Side-chain changes in a minibinder against shikimate kinase

The target is a shikimate kinase from the Terrabacteria group: MSPRSTAKILITGMSGTGKSTALRALEARGHRTVDTDTDRWSRWVTLPDGSADWIWREPELTALLREPGELFVAGCKSNQGDFYASFDHVVLLSAPAEVLLARIAARTDNPYGKSPAERAAVLDHLAHVEPLLRATATAEIDATAPVDEVVRQLEALLPPALTPDPGPRRSSRSAR

The starting binder is a 64-residue minibinder: SEARRRQLILGFDFNLLKFVSLVRRLRDAIRRGDHERARRLVERLRVAYGRLWRAYRRLVEDAQ

Modelled complex:
Amino acid sequence: MSPRSTAKILITGMSGTGKSTALRALEARGHRTVDTDTDRWSRWVTLPDGSADWIWREPELTALLREPGELFVAGCKSNQGDFYASFDHVVLLSAPAEVLLARIAARTDNPYGKSPAERAAVLDHLAHVEPLLRATATAEIDATAPVDEVVRQLEALLPPALTPDPGPRRSSRSAR
Amino acid sequence: SEARRRQLILGFDFNLLKFVSLVRRLRDAIRRGDHERARRLVERLRVAYGRLWRAYRRLVEDAQ
Repeated sequence: MSPRSTAKILITGMSGTGKSTALRALEARGHRTVDTDTDRWSRWVTLPDGSADWIWREPELTALLREPGELFVAGCKSNQGDFYASFDHVVLLSAPAEVLLARIAARTDNPYGKSPAERAAVLDHLAHVEPLLRATATAEIDATAPVDEVVRQLEALLPPALTPDPGPRRSSRSAR
Repeated sequence: SEARRRQLILGFDFNLLKFVSLVRRLRDAIRRGDHERARRLVERLRVAYGRLWRAYRRLVEDAQ
């Protein structure tokens, strides 16, 4: 049995692009995953302008990313750039504004984004945050695709096993 | 390694582009007379500068 990949992959993107859904599907396929939209991995800070920001817990993320083995991490935090050297891939999940707004309008567990002012804020974040994510991503995946297709594209970023099994390269695989 | 340096550069670019975006938004807020927004953007620039400075130091230290 070949060893698992050792790749560290960040899945990032705007709220509503399905990062958590893709991550859960990866976990169901046996991949190790961490969702950073939790108190374990993120904490609230007060910025000098008085506003709140939800950022990665830097010591905890540092320790996590030093652990050996494959890991998929999902998140979109203002301090994430400080960790890019610890990832082999930074993957942007993206969808057109109208798709994100439609998903926000249809959801029933979070009322944010439904008023005209909140819709404007979502568009503002798309205008000011997503271009920065796109400019610094190593890959981009269309989040309007079915989740299985998104997951296959994420898996395609994994390298071959570190100690490749030579078996399928010749006829020795015929008895499988 | 060269792969690590490429990722360090992307992390630097993340912080640089955030800083540049805030500068442009501040200029726009000043031109519109939106003094409350301008004040908030200046405070955000202080945080963004700190992150940019730290990212720059990591990049320079790796080159040595």

The binder presents two helices. The first lies across target residues S78 to F87 and the stretch from H128 to T138. The second reaches the target loop bearing P48 and D49, along with S78, N79 and D82. All structures and outcomes here are computed, not measured, with changes in binding reflecting how a model rates each predicted interface. Every change is made in the binder, and each mutant is built on and compared with the reference, the best design so far.

Think of E43->P as a predicted downgrade to binding. Proline still rests on target P48 and D49, but the binder's R40, R44 and V47 lose contacts with that loop, including the salt bridge from R44. Proline lacks the amide hydrogen a helix needs, so it probably disturbs the second helix. The starting design remains the reference.

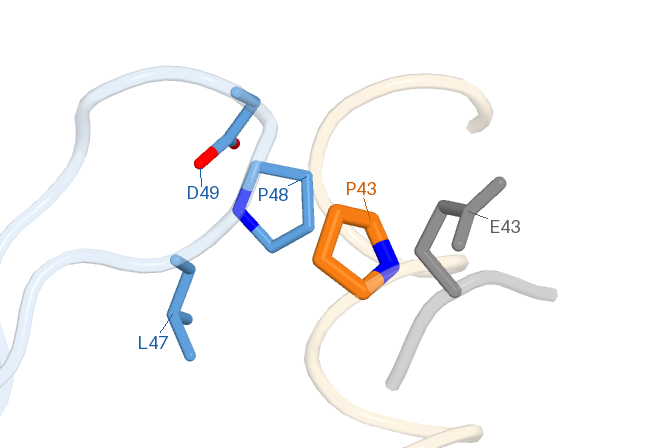
E43->P near target L47, P48 and D49, with the old side chain gray, the new one orange and target residues blue. Dashes in these pictures mark polar contacts in a single prediction; the text goes by what most predictions agree on, which may be fewer bonds.

Under L10->F, F14->V and R25->I, the interface is predicted to become far weaker. In the reference, L10 meets target T136, R25 meets H128, and F14 spreads over Q80, G81, Y84, L132 and T136. The mutant cannot be placed reliably on the target. Shrinking the broadly packed F14 is a plausible cause, though the changes cannot be separated.

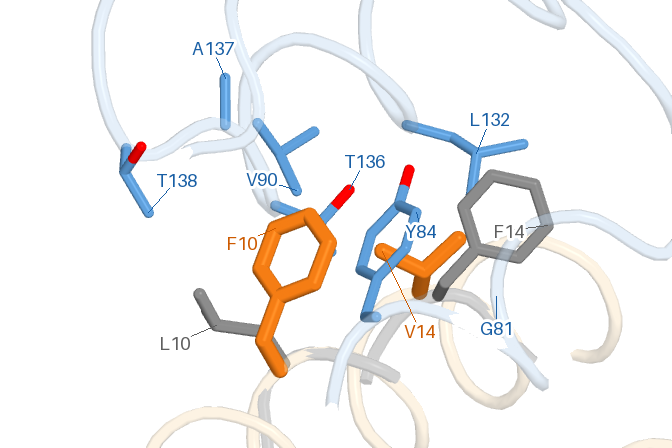
F14->V and L10->F overlaid on the reference pose, near target G81, Y84, L132 and T136.

With E43->Y, the binder likely ranks alongside the reference. Tyrosine covers target P48 and D49 as glutamate does, and the binder's R44 adds a contact with target L47. The position apparently needs no charge and has room for a ring. The change is not kept.

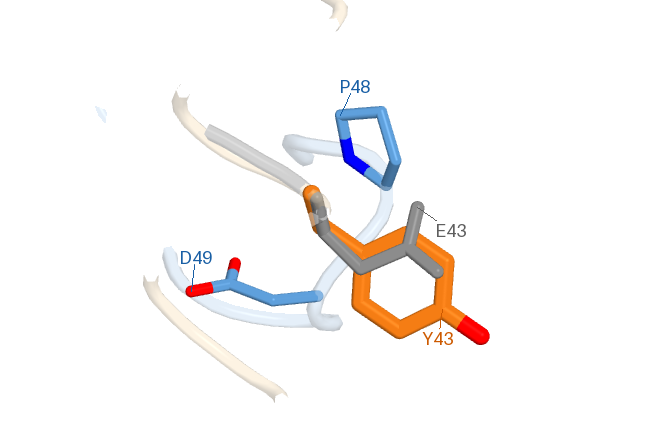
E43->Y beside target P48 and D49.

Think of F14->L, S21->N and R40->Y as a loss in predicted binding. Leucine keeps target Y84, L132 and T136 and adds L133, but leaves Q80 and G81. N21, like the serine, only grazes the target. Y40 hardly reaches target D49, and the binder's R44 loses its salt bridge there. Either helix could be responsible, and the reference stands.

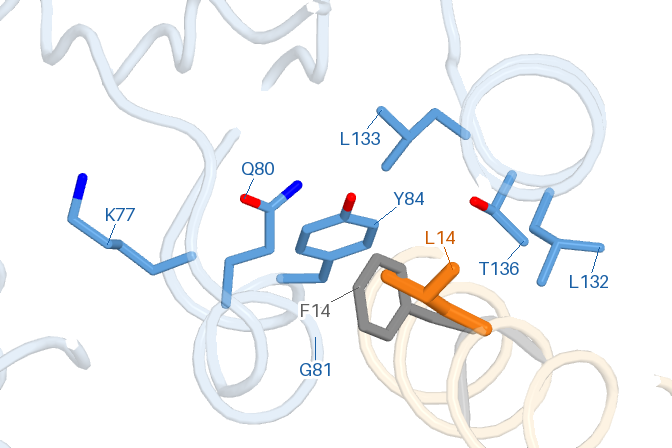
F14->L among target Q80, G81, Y84, L132, L133 and T136.

Under G11->A, F14->W and L17->F, the modelled interface becomes much weaker, and no dependable arrangement of the complex emerges. In the reference, G11 skims target G81 and Y84, while L17 skims L132, A135 and T136. All three changes add bulk to one face of the first helix, which suggests crowding.

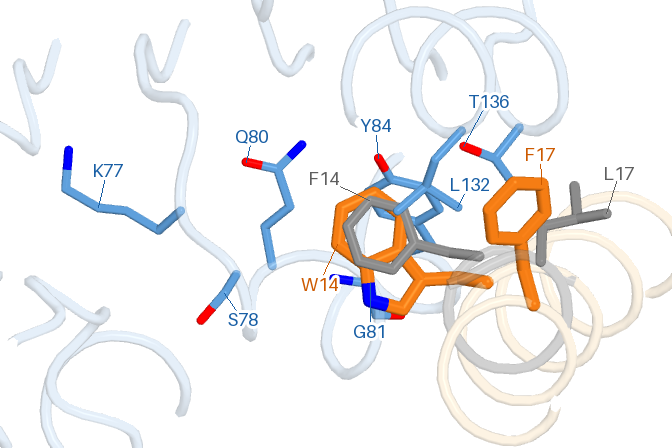
F14->W and L17->F near target Q80, G81, Y84, L132 and T136.

With Q7->Y, D13->E and R51->K, the binder likely ranks far below the reference. Q7 hydrogen-bonds to the backbone of target Y84 and F87; tyrosine bonds to that of D88 instead and packs more widely, out to H89 and T138. K51 trades arginine's contacts with target S78 and N79 for a salt bridge to D82, and position 13 stays marginal. These contacts do not explain so large a drop.

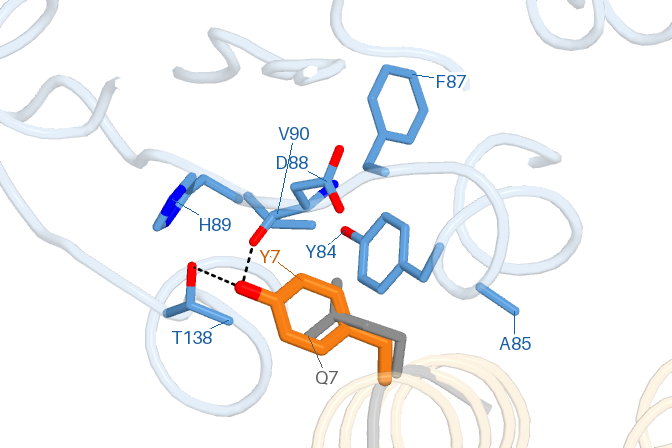
Q7->Y near target Y84, F87, D88, H89 and T138.

Think of Q7->R as a neutral change for predicted binding. Arginine keeps the contact with target A85 and the bond to the F87 backbone, loses the bond to Y84 and reaches D88. One flexible hydrogen-bond donor seems to stand in for another, and the starting design is still the reference.

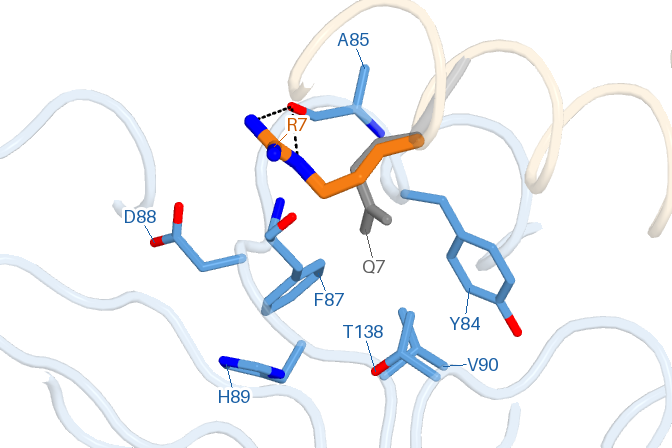
Q7->R near target Y84, A85, F87 and D88.

Under N15->Y, the interface is expected to become stronger. Asparagine offers only a hydrogen bond to target D82. Tyrosine retains it, packs against N79, G81 and D82, and hydrogen-bonds to their backbone. A ring tipped with a hydroxyl can both cover this polar surface and bond to it, which probably outweighs the contacts lost between binder F14 and target T136 and between binder K18 and the target S78 backbone. This mutant becomes the reference.

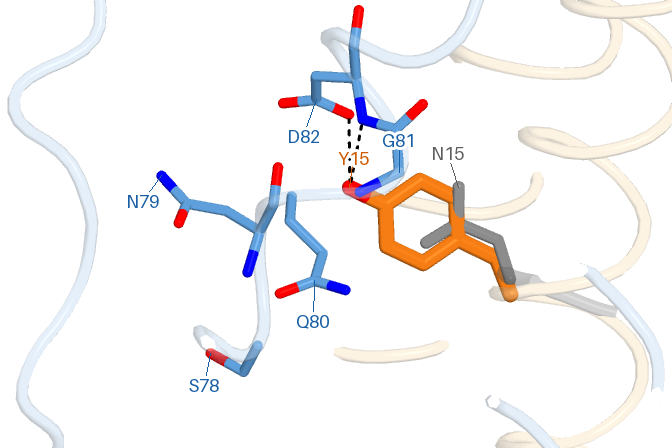
N15->Y against target N79, G81 and D82.

With F14->M, the binder likely ranks level with the new reference. Methionine keeps target Q80 and Y84, gives up G81 and L133, and picks up T136. A flexible nonpolar chain evidently can replace the ring, but with no predicted gain F14 stays.

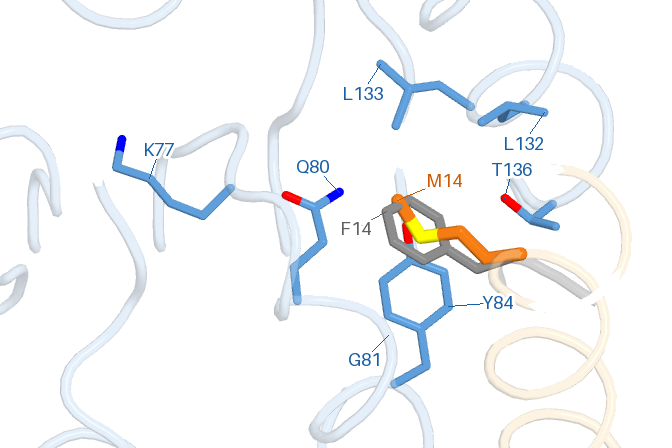
F14->M among target Q80, G81, Y84, L133 and T136.

Think of R44->L as making no real difference to predicted binding. Arginine forms a salt bridge with target D49 and a hydrogen bond with S51, whereas leucine simply packs on L47 and D49. Salt bridges at a protein's surface often earn little because water competes for both charges, which may apply here. R44 is retained.

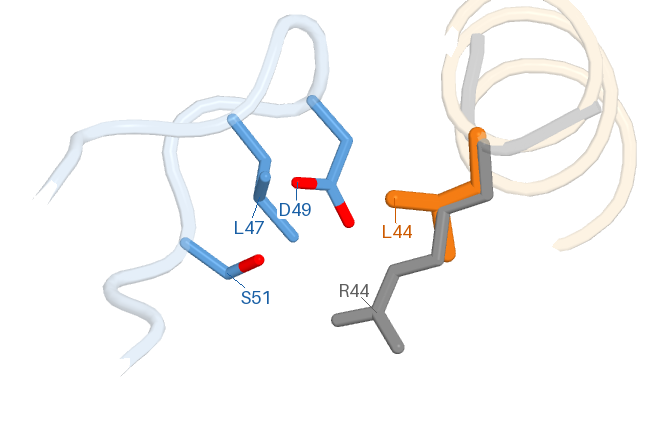
R44->L beside target L47, D49 and S51.

Under Q7->M, L10->R and E43->L, the predicted interface becomes stronger. Methionine exchanges glutamine's backbone bonds for packing across target Y84, A85 and T138. Where L10 only leans on target T136, arginine hydrogen-bonds to the backbone of T136 and A137 and rests on T138. L43 keeps target P48 and D49 while removing a negative charge beside that aspartate. No single change can be credited, and all three pass into the new reference.

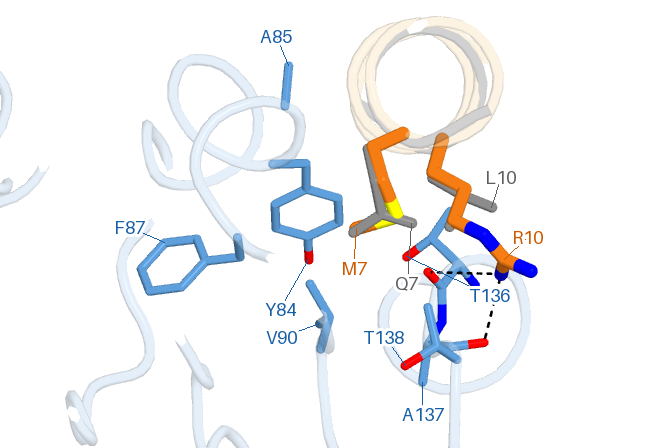
Q7->M and L10->R near target Y84, A85, T136, A137 and T138.

With A48->V, the binder is expected to rank beside the reference. Neither side chain makes lasting contact with the target, so the added bulk presumably has nothing to act on. The alanine stays.

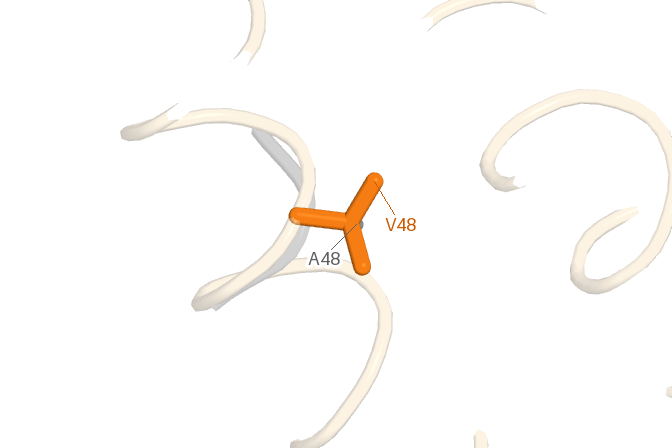
A48->V, with no target residue near enough to draw.

Think of R4->M, F14->R and L17->Y as a large predicted downgrade. The model finds no trustworthy placement for this mutant. In the reference, R4 and L17 only brush the target, while F14 lies on target Q80, G81 and Y84. Burying a charge at 14 or crowding position 17 could each be costly, but neither is tested alone.

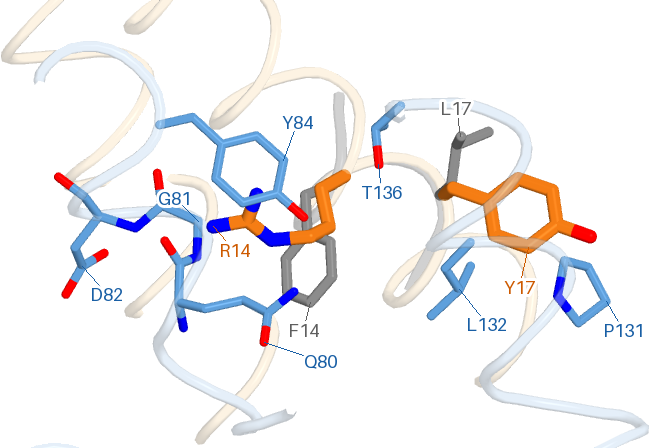
F14->R and L17->Y overlaid on the reference pose, near target Q80, G81, Y84, L132 and T136.

Under M7->V, R10->V and G11->N, the computed interface weakens sharply. V7 keeps only target A85, and V10 packs on Y84 and T136 without arginine's backbone bonds. N11 grazes target G81 and D82, and the binder's L8 loses target A85. Short, branched valines reach less far and suit helices poorly, while asparagine may intrude where glycine allows a close approach. The reference is unchanged.

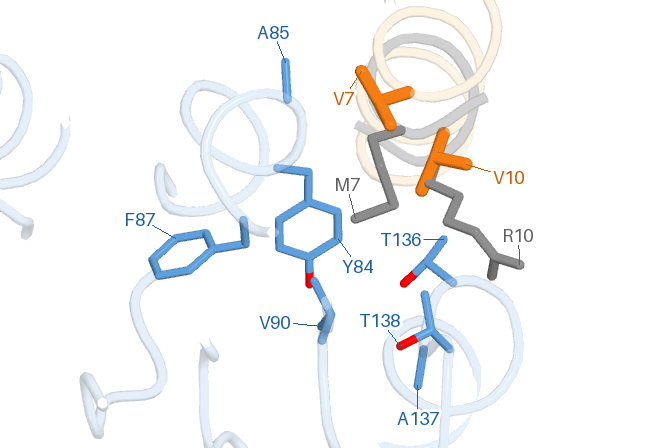
M7->V and R10->V near target Y84, A85, T136 and T138.

With R10->L, which restores the starting residue, the binder likely ranks alongside the reference. The bonds to the backbone of target T136 and A137 give way to simple packing on T136. Those bonds therefore look dispensable, and the earlier joint gain may owe more to M7 or L43. R10 is nonetheless kept.

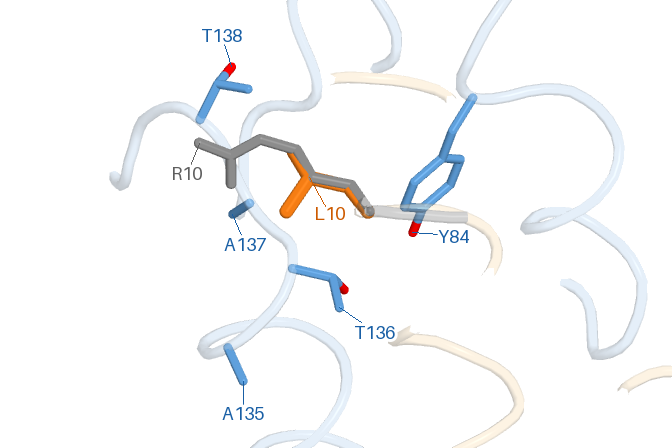
R10->L beside target T136, A137 and T138.

Think of Y15->H as neutral for predicted binding. Histidine loses target N79 but still packs on G81 and hydrogen-bonds to D82 and its backbone. A polar ring that does both may be what tyrosine and histidine offer over asparagine. Y15 remains.

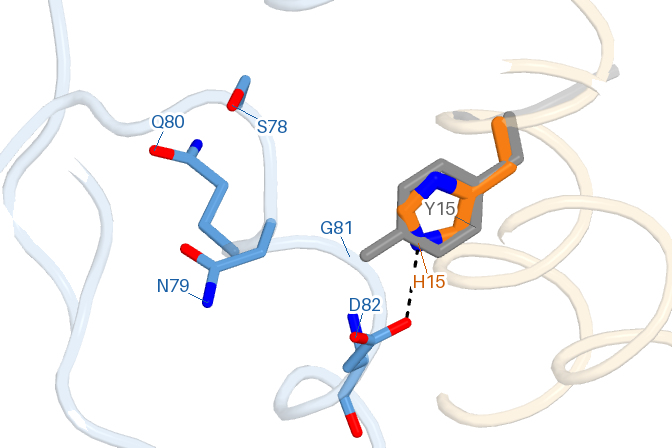
Y15->H near target N79, G81 and D82.

Under D13->S, F14->Q and R25->D, the modelled interface becomes neither stronger nor weaker. Glutamine leaves target Q80 and G81 but packs on and hydrogen-bonds to Y84 and T136, whose hydroxyls offer partners for an uncharged polar group. S13 stays peripheral, and D25 lets go of target H128 at no evident net cost. None of the changes is adopted.

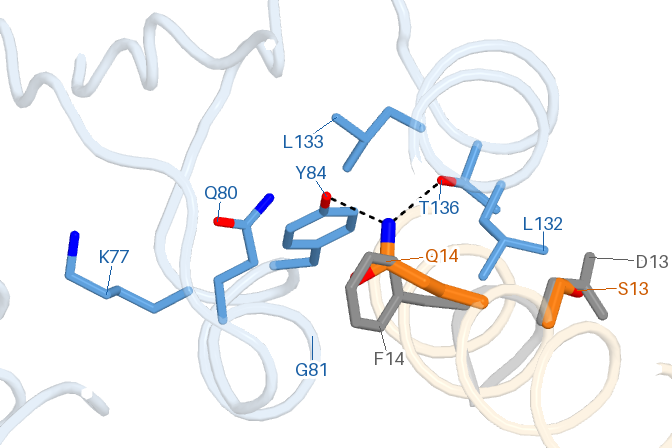
F14->Q and D13->S near target Q80, G81, Y84 and T136.

With L17->I, R51->Q and R58->E, the binder likely ranks level with the reference. Isoleucine settles on target L132, which leucine only skims. Q51 keeps just the bond to the target S78 backbone, and E58 forfeits the salt bridge to target D82. Either these arginines contribute little or the new packing offsets their loss. The reference holds.

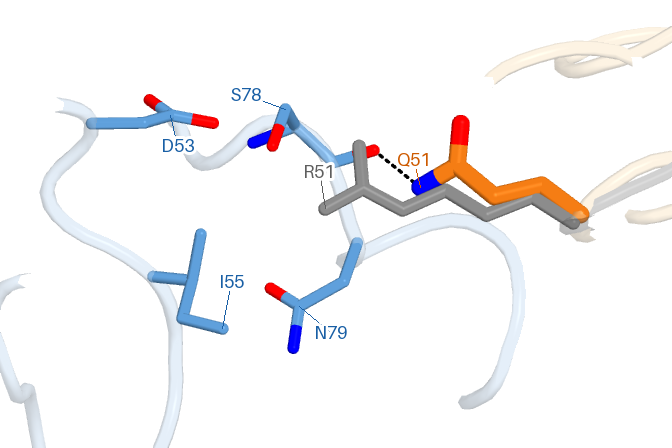
R51->Q near target D53, S78 and N79.

Think of R51->Y as leaving predicted binding where it is. Tyrosine packs on target N79 but drops arginine's hydrogen bonds to S78, which suggests that these are not essential. R51 stays.

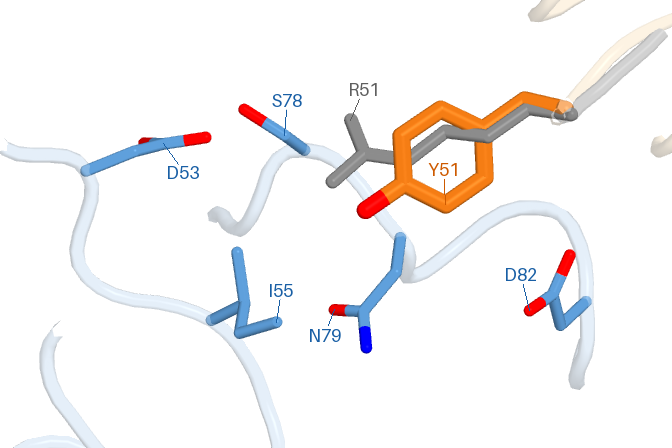
R51->Y near target S78, N79 and D82.

The best design carries Q7->M, L10->R, N15->Y and E43->L. Its interface is modelled with confidence, and it is predicted to bind far better than the start: SEARRRMLIRGFDFYLLKFVSLVRRLRDAIRRGDHERARRLVLRLRVAYGRLWRAYRRLVEDAQ

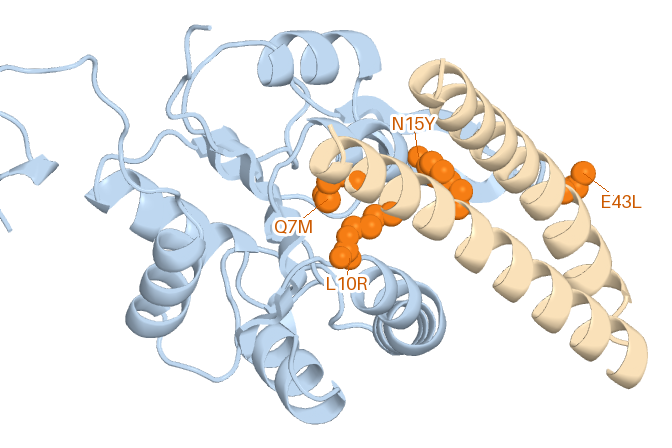
The final complex, with the target pale blue, the binder pale orange and the side chains that differ from the start as orange spheres.

The predictions favor a binder anchored by its first helix over target N79 to A85 and T136 to T138. The clearest preference is for a polar ring at binder position 15, tyrosine or histidine, covering target G81 and bonding to D82. Position 14, against target Y84, accepts phenylalanine or methionine, and glutamine in combination with other changes. Position 7 suits a long, flexible side chain such as methionine, and position 10 takes arginine or leucine. On the second helix, position 43 accepts varied side chains against target P48 and D49, and the arginines at 44 and 51 are individually replaceable.

The predictions disfavor proline at 43. Other warnings are less certain because they come only from combined changes: valine, leucine, tryptophan or arginine at 14, rings at 10 or 17, valine at 7 or 10, tyrosine at 7 or 40, lysine at 51, and anything larger than glycine at 11.